Substitutions in a minibinder against a gammaproteobacterial uS7 protein

The target was a small ribosomal subunit protein uS7 domain-containing protein from Gammaproteobacteria.

Target sequence: MSRKSRAKTKYVKLNKAMLDSKYASNLIAKLIKYVMKNGKFNQAKSIVYKSIDMFYDDYMKKAATEDEKNLQKTVMVKLLIERIIKMGPDAEVKSKRLGGQSYQVPVSVDADRKVTLVYRVLLKCARKRKGTSMFVNLGRELIDLCAGRGSVIKEFENLRKTVSSNAVFANIKGRSPASGS

Starting binder sequence: SPTEFLVDSLTEWFEHSDEDDAEEQAIDVAQLGMSGFSPEARRRILERLIERMREVRERRRRQ

Structure prediction before any mutation:
């Protein structure tokens, strides 16, 4: 039984969670915690919700009928979160030591790690934008990511290239170096 | 468009789901999202979603 079989078992729970409002709320709460600086939760919450409003408004301005203008926002938000997480990488590299040498070893990414990676890259790219408020930056990154363009997609491609470049090391069972500073 | 986002996202989710009731779940989410649509629009868009999911099922059967 491979490791991917156990990871797939966890994803079975994720599929049921698409209908569960608590699941979407938990993922949004996790995003808020990643945005948060200096314990300022209410500011981070405002940034996240305003950026999601930007995403929603961008799609709604393309509504061709009155029916489309009535699409439930809560459903669009659930689908937004699901989509951006699925676009993240399925593998990453970790440094491992063997025989006094350090190697970049490909490891698989489980569901919880995938959310972490996606949110880290999303925030990294949003914070690099200059001259506008954080909710505008994050909203633009969400719109770009769902459209399959922008800096977040490029970062995911770079991660995949790094994994591919180190594929020969996939079976190294060395010890991970001590965590940095 | 909002309709394309709904249908594409649910089709993509269905394609990667292995739940026995995944089609029912996708239909339920679509109906919730379209609760403010006219009955004709809901029917048309649901038919489109169901056809997309049938195409995914057909691809799986041939593979």
């Amino acid at each position: 039984m491979s490791r991917k079989s156990r990871a797939k078992t966890k994803y079975v729970k994720l599929n049921k969670a698409m209908l569960d409002s608590k699941y979407a709320s938990n993922l949004i709460a996790k995003l808020i915690k990643y945005v948060m600086k200096n314990g300022k939760f209410n500011q981070a919450k405002s940034i996240v919700y305003k950026s999601i409003d930007m995403f929603y408004d961008d799609y709604m301005k393309k509504a061709a009928t009155e029916d489309e203008k009535n699409l439930q926002k809560t459903v669009m938000v659930k689908l937004l979160i699901e989509r951006i997480i699925k676009m993240g990488p399925d593998a990453e590299v970790k440094s491992k030591r063997l025989g006094g040498q350090s190697y970049q070893v490909p490891v698989s990414v489980d569901a919880d790690r995938k959310v972490t990676l996606v949110y880290r890259v999303l925030l990294k790219c949003a914070r690099k934008r200059k001259g506008t408020s954080m909710f505008v930056n994050l909203g633009r990154e969400l719109i770009d990511l769902c459209a399959g363009r922008g800096s977040v997609i490029k970062e995911f491609e770079n991660l995949r290239k790094t994994v591919s470049s180190n594929a020969v090391f996939a079976n190294i069972k060395g010890r991970s170096p001590a965590s940095g500073s | 468009s909002p309709t394309e986002f709904l249908v594409d996202s649910l089709t993509e989710w269905f394609e990667h789901s292995d739940e026995d009731d995944a089609e029912e779940q996708a239909i339920d989410v679509a109906q919730l999202g379209m609760s403010g649509f006219s009955p004709e629009a809901r029917r048309r868009i649901l038919e489109r979603l169901i056809e997309r999911m049938r195409e995914v099922r057909e691809r799986r059967r041939r593979q």

Every structure and effect described here was computed, and none was measured.

Round 1 combined P2M, E12D and A41L, and gave a much poorer predicted binder. In the starting design, binder P2 lay against target Y59, M60, A63 and E68, E12 formed a salt bridge with target R83, and A41 touched target D67. The variant could not be placed reliably, so no single cause could be identified. The starting design remained the baseline.

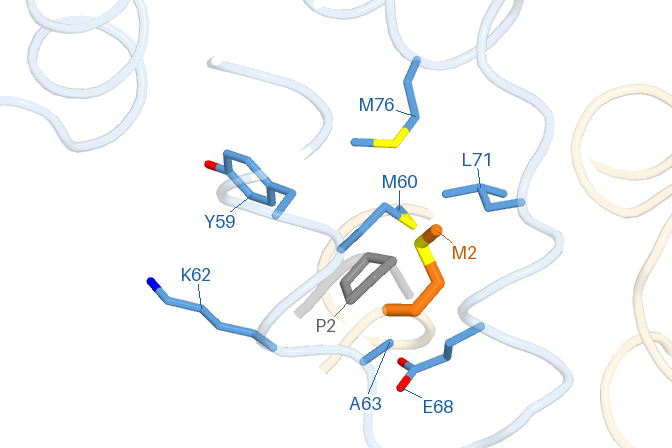
P2M overlaid on the earlier pose near target Y59, M60, A63 and E68, with the old side chain gray, the new one orange and target residues blue. Throughout, dashed lines are the polar contacts of just the one model drawn; the text counts only contacts that most of the models share.

In round 2, P2Q, Q25R and S35D were predicted to diminish binding greatly, and were discarded. Again no dependable pose emerged. Replacing proline may have disturbed its largely nonpolar site, or aspartate may have been a poor substitute for binder S35 in its hydrogen bond to target Q72.

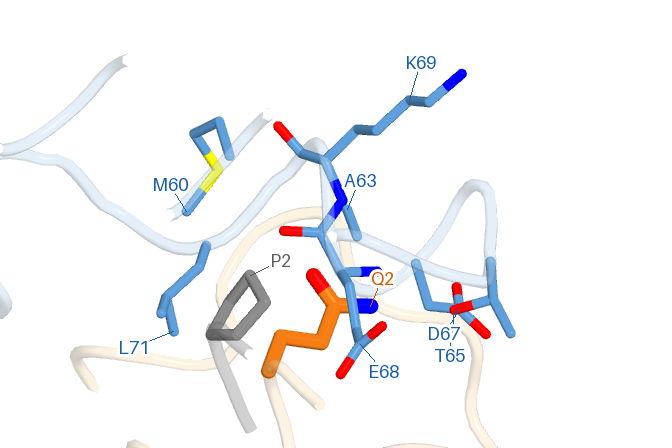
P2Q overlaid on the earlier pose near target M60, A63 and E68.

Round 3 tried Q25M alone and left predicted binding about the same. On the binder's second helix, glutamine had only grazed target L19, whereas methionine rested against it. The added nonpolar contact brought no evident benefit, and Q25 stayed.

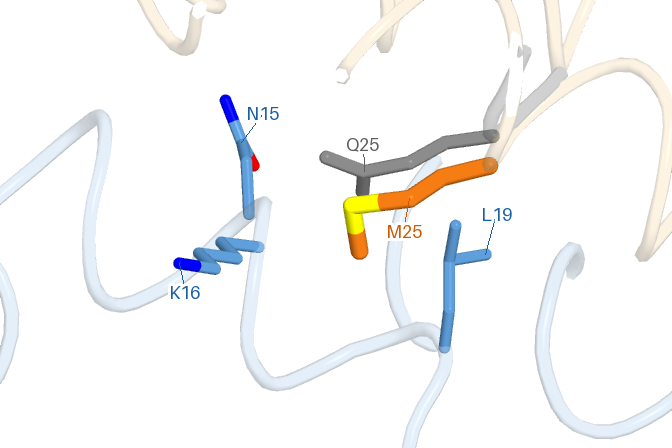
Q25M with target N15, K16 and L19.

Round 4 introduced D8E, W13I and F37W, yielding a better predicted binder and a new baseline. On the first helix, the longer E8 formed a salt bridge with target R83, which aspartate had scarcely reached. I13 lay against target E82, whereas tryptophan had touched target M18. In the binder's loop, W37 kept phenylalanine's contacts with target D67, E68, N70 and L71 and added a hydrogen bond to the D67 backbone, as an indole NH can. Binder L6 also met target L71. The gain belonged to the three substitutions as a group.

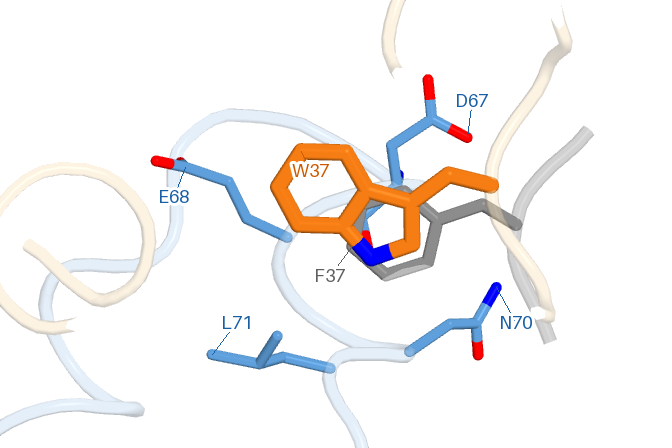
F37W with target D67, E68, N70 and L71.

With E12I, round 5 produced a design expected to be a stronger binder, and it became the baseline. E12 had by then been only brushing target R83 and M87. Isoleucine settled against R83, as did binder S9, while binder I13 and Q25 gained contacts with target M18 and N15, respectively. The salt bridge from binder E8 was lost, suggesting that a close fit against the arginine, whose stalk is nonpolar, mattered more than pairing with its charge.

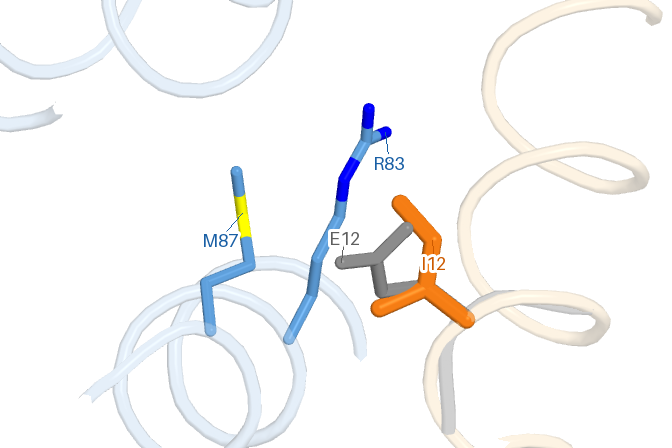
E12I with target R83 and M87, the old binder overlaid on the new pose.

Round 6 brought together I12D, I13Y and V29L, and the result was far less likely to bind, by the model. D12 left target R83 for a salt bridge with target K86, and binder S9 also lost R83. Isoleucine 13 had touched target M18, E82 and R83, but tyrosine only skimmed E82. Position 29 moved from target M18 and L19 to V75, K78 and L79. The new salt bridge apparently could not offset the disrupted packing, and the baseline stood.

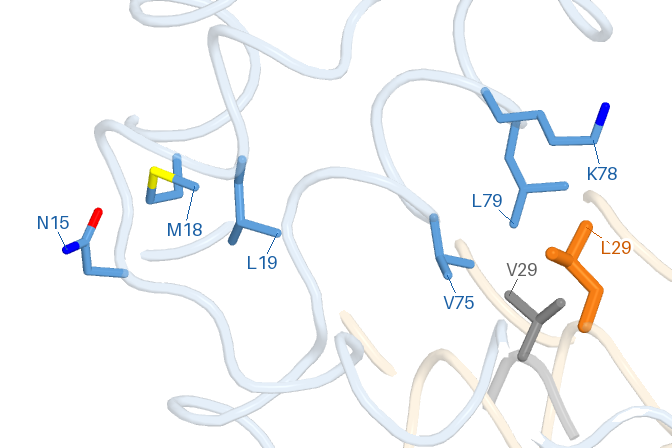
V29L with target M18, L19, V75, K78 and L79.

The round 7 substitutions, P2K, I13Q and S35T, made a much poorer predicted binder and were dropped. No trustworthy pose was available to explain the loss. Binder S35 had been only marginally in touch with target Q72, so the more plausible suspects were the polar side chains replacing well-packed P2 and I13.

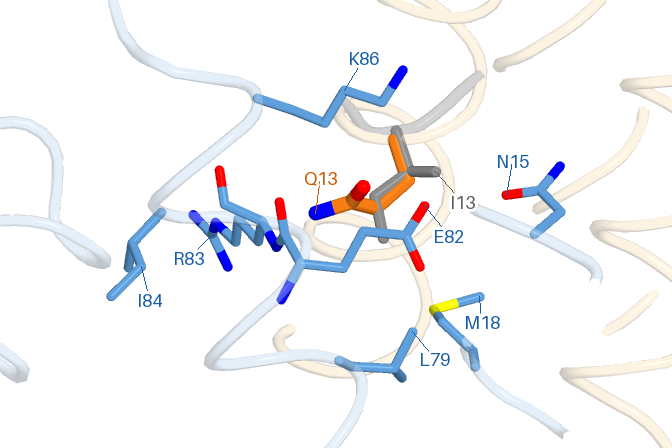
I13Q overlaid on the earlier pose near target M18, E82 and R83.

Round 8 tested I13Y by itself, and it was predicted to diminish binding. Tyrosine retained target M18 but gave up E82 and R83, and binder Q25 lost target N15. A compact, branched side chain seemed to fit between these target residues better than a broad ring, so I13 was kept.

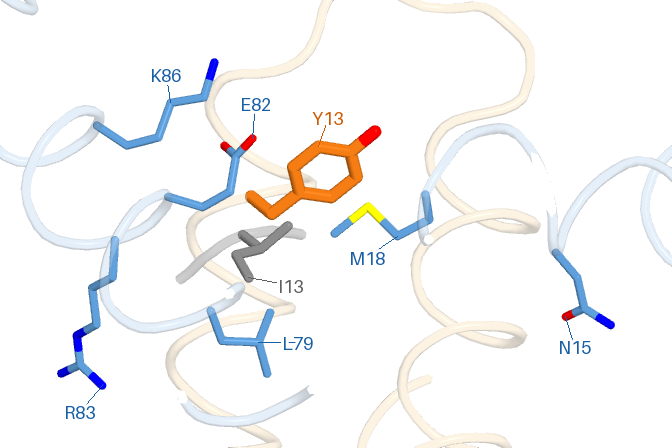
I13Y with target M18, E82 and R83.

In round 9, F5M, L6P and A41G gave a design expected to be a far weaker binder, and the baseline was unchanged. Binder F5 had occupied a hydrophobic site formed by target F55, Y59, M76, L79 and L80, while L6 touched target L71 and A41 touched target D67. The variant had no reliable pose. Removing the ring could have loosened that fit, and proline and glycine both tend to destabilize helices.

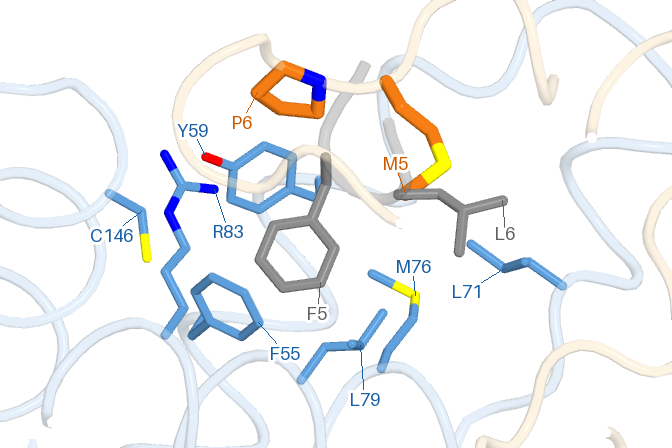
F5M and L6P overlaid on the earlier pose near target F55, Y59, L71, M76 and L79.

Round 10 combined L10M, E19L and L32V with little change in predicted binding. Methionine preserved binder position 10's contact with target L79, and V32 kept target V75 while adding Y11. Position 19, in a binder loop, went from grazing target K8 to having no steady partner. Binder I13 gained target L79 but lost M18, and binder L6 and Q25 also lost contacts. Gains and losses may have cancelled, and the set was not adopted.

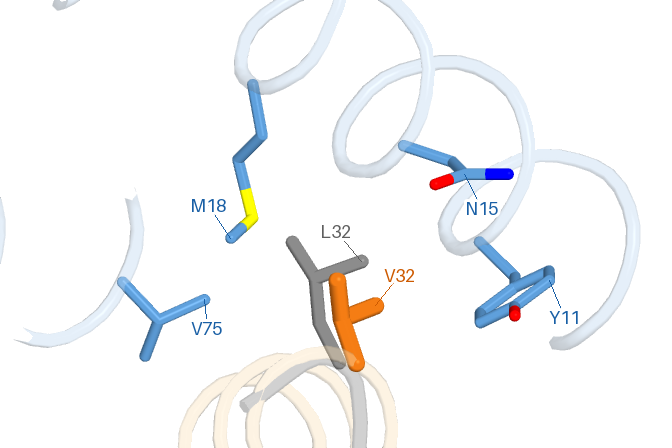
L32V with target Y11 and V75, the old binder overlaid on the new pose.

I12L, I13Y and L32M, in round 11, left the design less likely to bind, by the model, and were rejected. L12 made only glancing contact with target R83 and K86, and M32 with target Q72 and V75. Y13 lay against target N15 and M18, again missing E82 and R83. The salt bridge from binder E8 to target R83 returned without rescuing the design. Since I13Y had been unfavorable alone, the other two could not be judged separately.

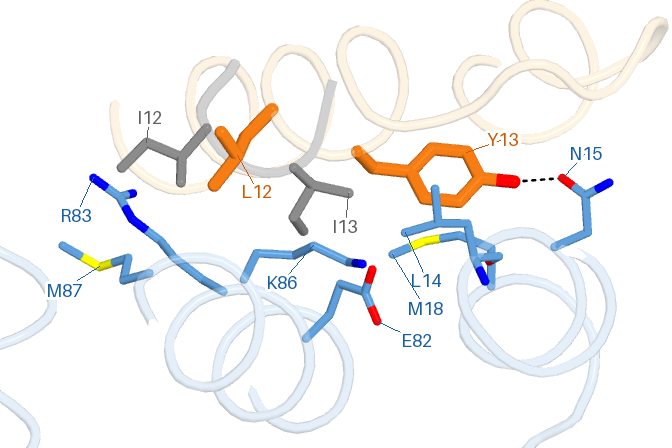
I13Y and I12L with target N15, M18, E82, R83 and K86.

Round 12 made the reversion W37F, and predicted binding was essentially unchanged. Phenylalanine covered the same target residues but lacked the hydrogen bond to the target D67 backbone, while the backbone of binder G36 gained one to target N70. That D67 bond therefore looked dispensable, and the round 4 gain probably owed more to the other substitutions. The baseline kept W37.

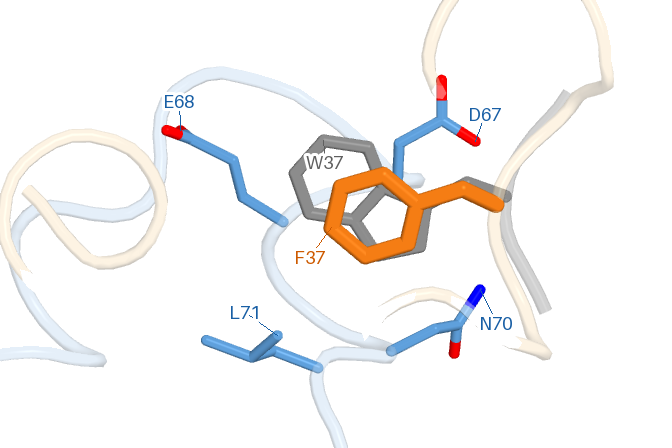
W37F with target D67, E68, N70 and L71.

In round 13, I13Y, E19D and W37F produced a poorer predicted binder and were not retained. F37 packed as before, and D19 merely brushed target K13. Y13 exchanged isoleucine's partners for target L14, and binder Q25 and V29 also shifted toward that residue. Binder L6 lost target L71, and binder H16 lost target K86. Given rounds 8 and 12, tyrosine was the likeliest cause.

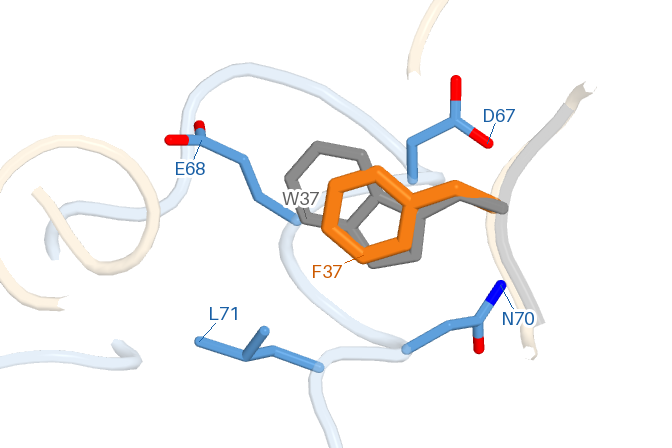
W37F with target D67, E68, N70 and L71.

Round 14 tried L10I, I12P and V29Y, giving a design expected to be a much weaker binder. The original side chains had rested on target L79, R83 and the M18–L19 pair, respectively, but the variant could not be positioned with confidence. Proline may have distorted the first helix, or tyrosine may have crowded valine's site. The baseline stayed.

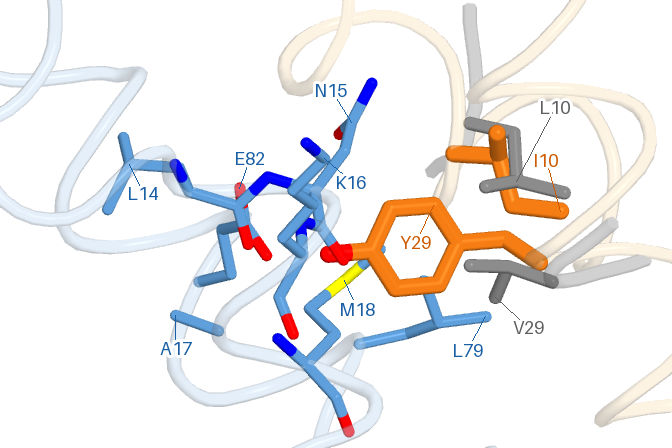
V29Y and L10I overlaid on the earlier pose near target M18 and L79.

E19L alone, in round 15, had no appreciable effect on predicted binding and was set aside. Glutamate's faint contact with target K8 disappeared, and leucine found no lasting partner, although binder I13 gained target L79. This loop position appeared to contribute little by itself.

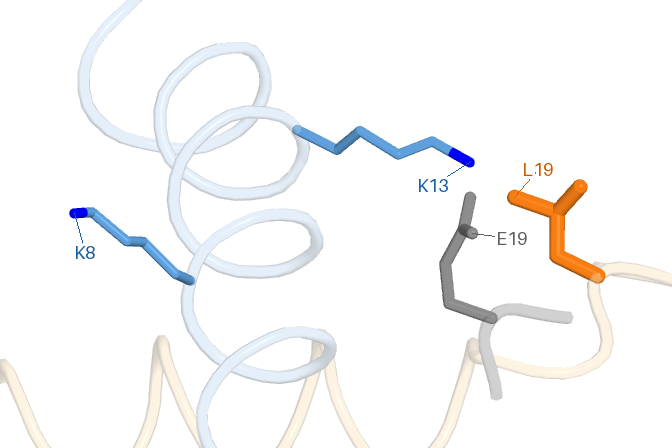
E19L with target K8 and K13.

Round 16 joined E19L with D20P and L32E, a combination predicted to boost binding, and it became the baseline. Binder L19 now lay against target K16. P20, like the aspartate before it, made no steady target contact, and E32 touched target V75 as leucine had. Binder Q25 left target N15 to rest on M18 and hydrogen-bond to its backbone, and binder I13 gained target L79. Proline may have stiffened the loop in a useful shape, and glutamate may have suited the nearby positive charge of target K78, but neither was tested alone.

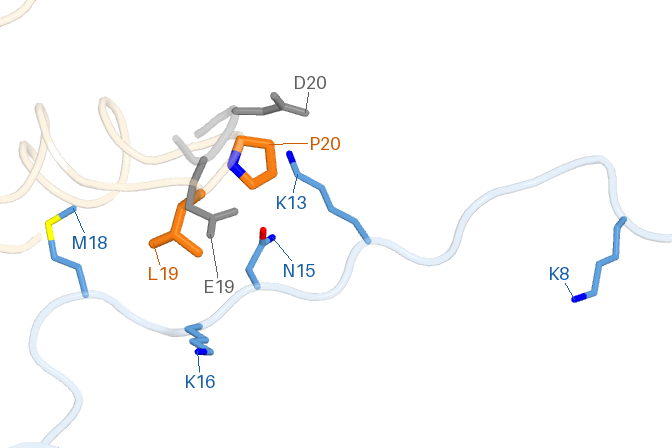
E19L and D20P with target K8, K13, N15, K16 and M18.

After F5L, L6A and I12E in round 17, the design was much less likely to bind, by the model, and the baseline was retained. No credible pose was found. Smaller side chains at binder positions 5 and 6 probably underfilled the hydrophobic surface around target Y59, L71 and M76, while I12E undid the favorable substitution beside target R83.

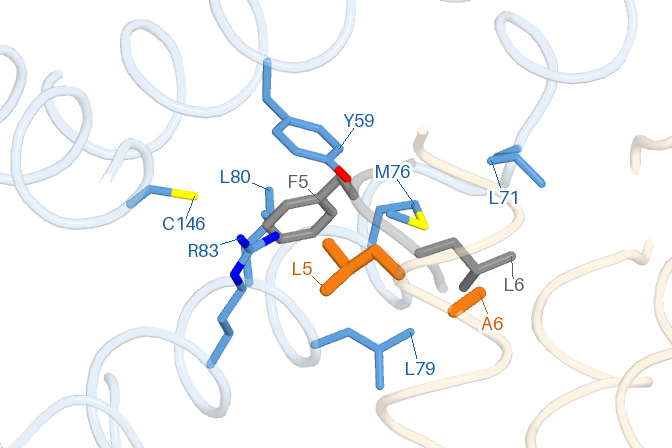
F5L and L6A overlaid on the earlier pose near target Y59, L71, M76 and L79.

Round 18 tested P2L alone, which gave a poorer predicted binder and was not kept. Leucine preserved proline's partners and added target L71 and M76, and binder E32 formed a salt bridge with target K78. However, binder T3, L6 and H16 lost their packing against target E68, L71 and K86, respectively. The larger side chain may have nudged the first helix out of its seat, so extra local contact came at a cost elsewhere.

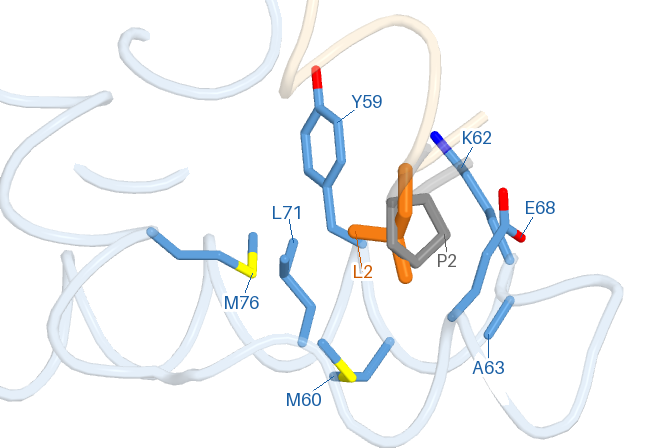
P2L with target Y59, M60, A63, E68, L71 and M76.

The best design was the round 16 baseline, carrying D8E, E12I, W13I, E19L, D20P, L32E and F37W. It was a far better predicted binder than the start, with a confidently modelled interface.

Final binder sequence: SPTEFLVESLTIIFEHSDLPDAEEQAIDVAQEGMSGWSPEARRRILERLIERMREVRERRRRQ

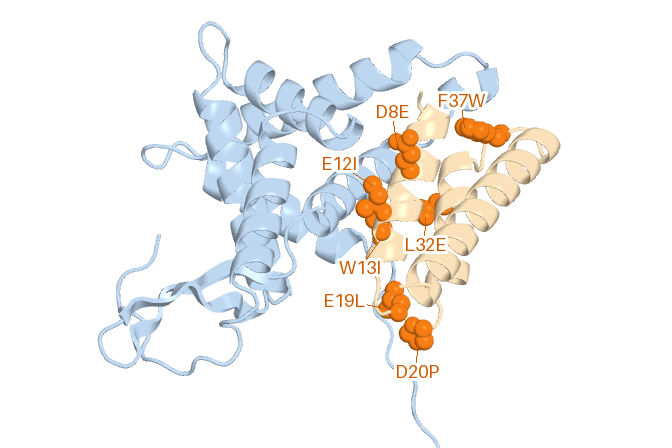
The final complex, with the target pale blue, the binder pale orange and the side chains that differ from the start as orange spheres.

Against this target, the predictions favored a first helix that fitted closely through mostly nonpolar side chains. Proline suited binder position 2, beside target Y59, M60 and A63. Binder F5 filled the site around target F55, Y59, M76, L79 and L80, flanked by binder L6 and L10, although these three were never varied singly. The clearest support was for isoleucine at binder position 12, against target R83, and at position 13, between target M18, L79, E82 and R83.

Elsewhere, the predictions favored the combination of binder L19, P20 and E32, with binder Q25 and V29 covering target M18. Either tryptophan or phenylalanine served at binder position 37, against target D67, E68, N70 and L71. Around it, binder T3, G33, S35 and S38 supplied hydrogen bonds to target E68, Q72 and D67.

The predictions argued against tyrosine at binder position 13 and replacement of P2. With less certainty, since the substitutions came in groups, they also disfavored proline inside the first helix, smaller side chains at positions 5 and 6, acidic ones at 12 and larger ones at 29. An added salt bridge did not make up for lost packing in the modelled designs that made that trade.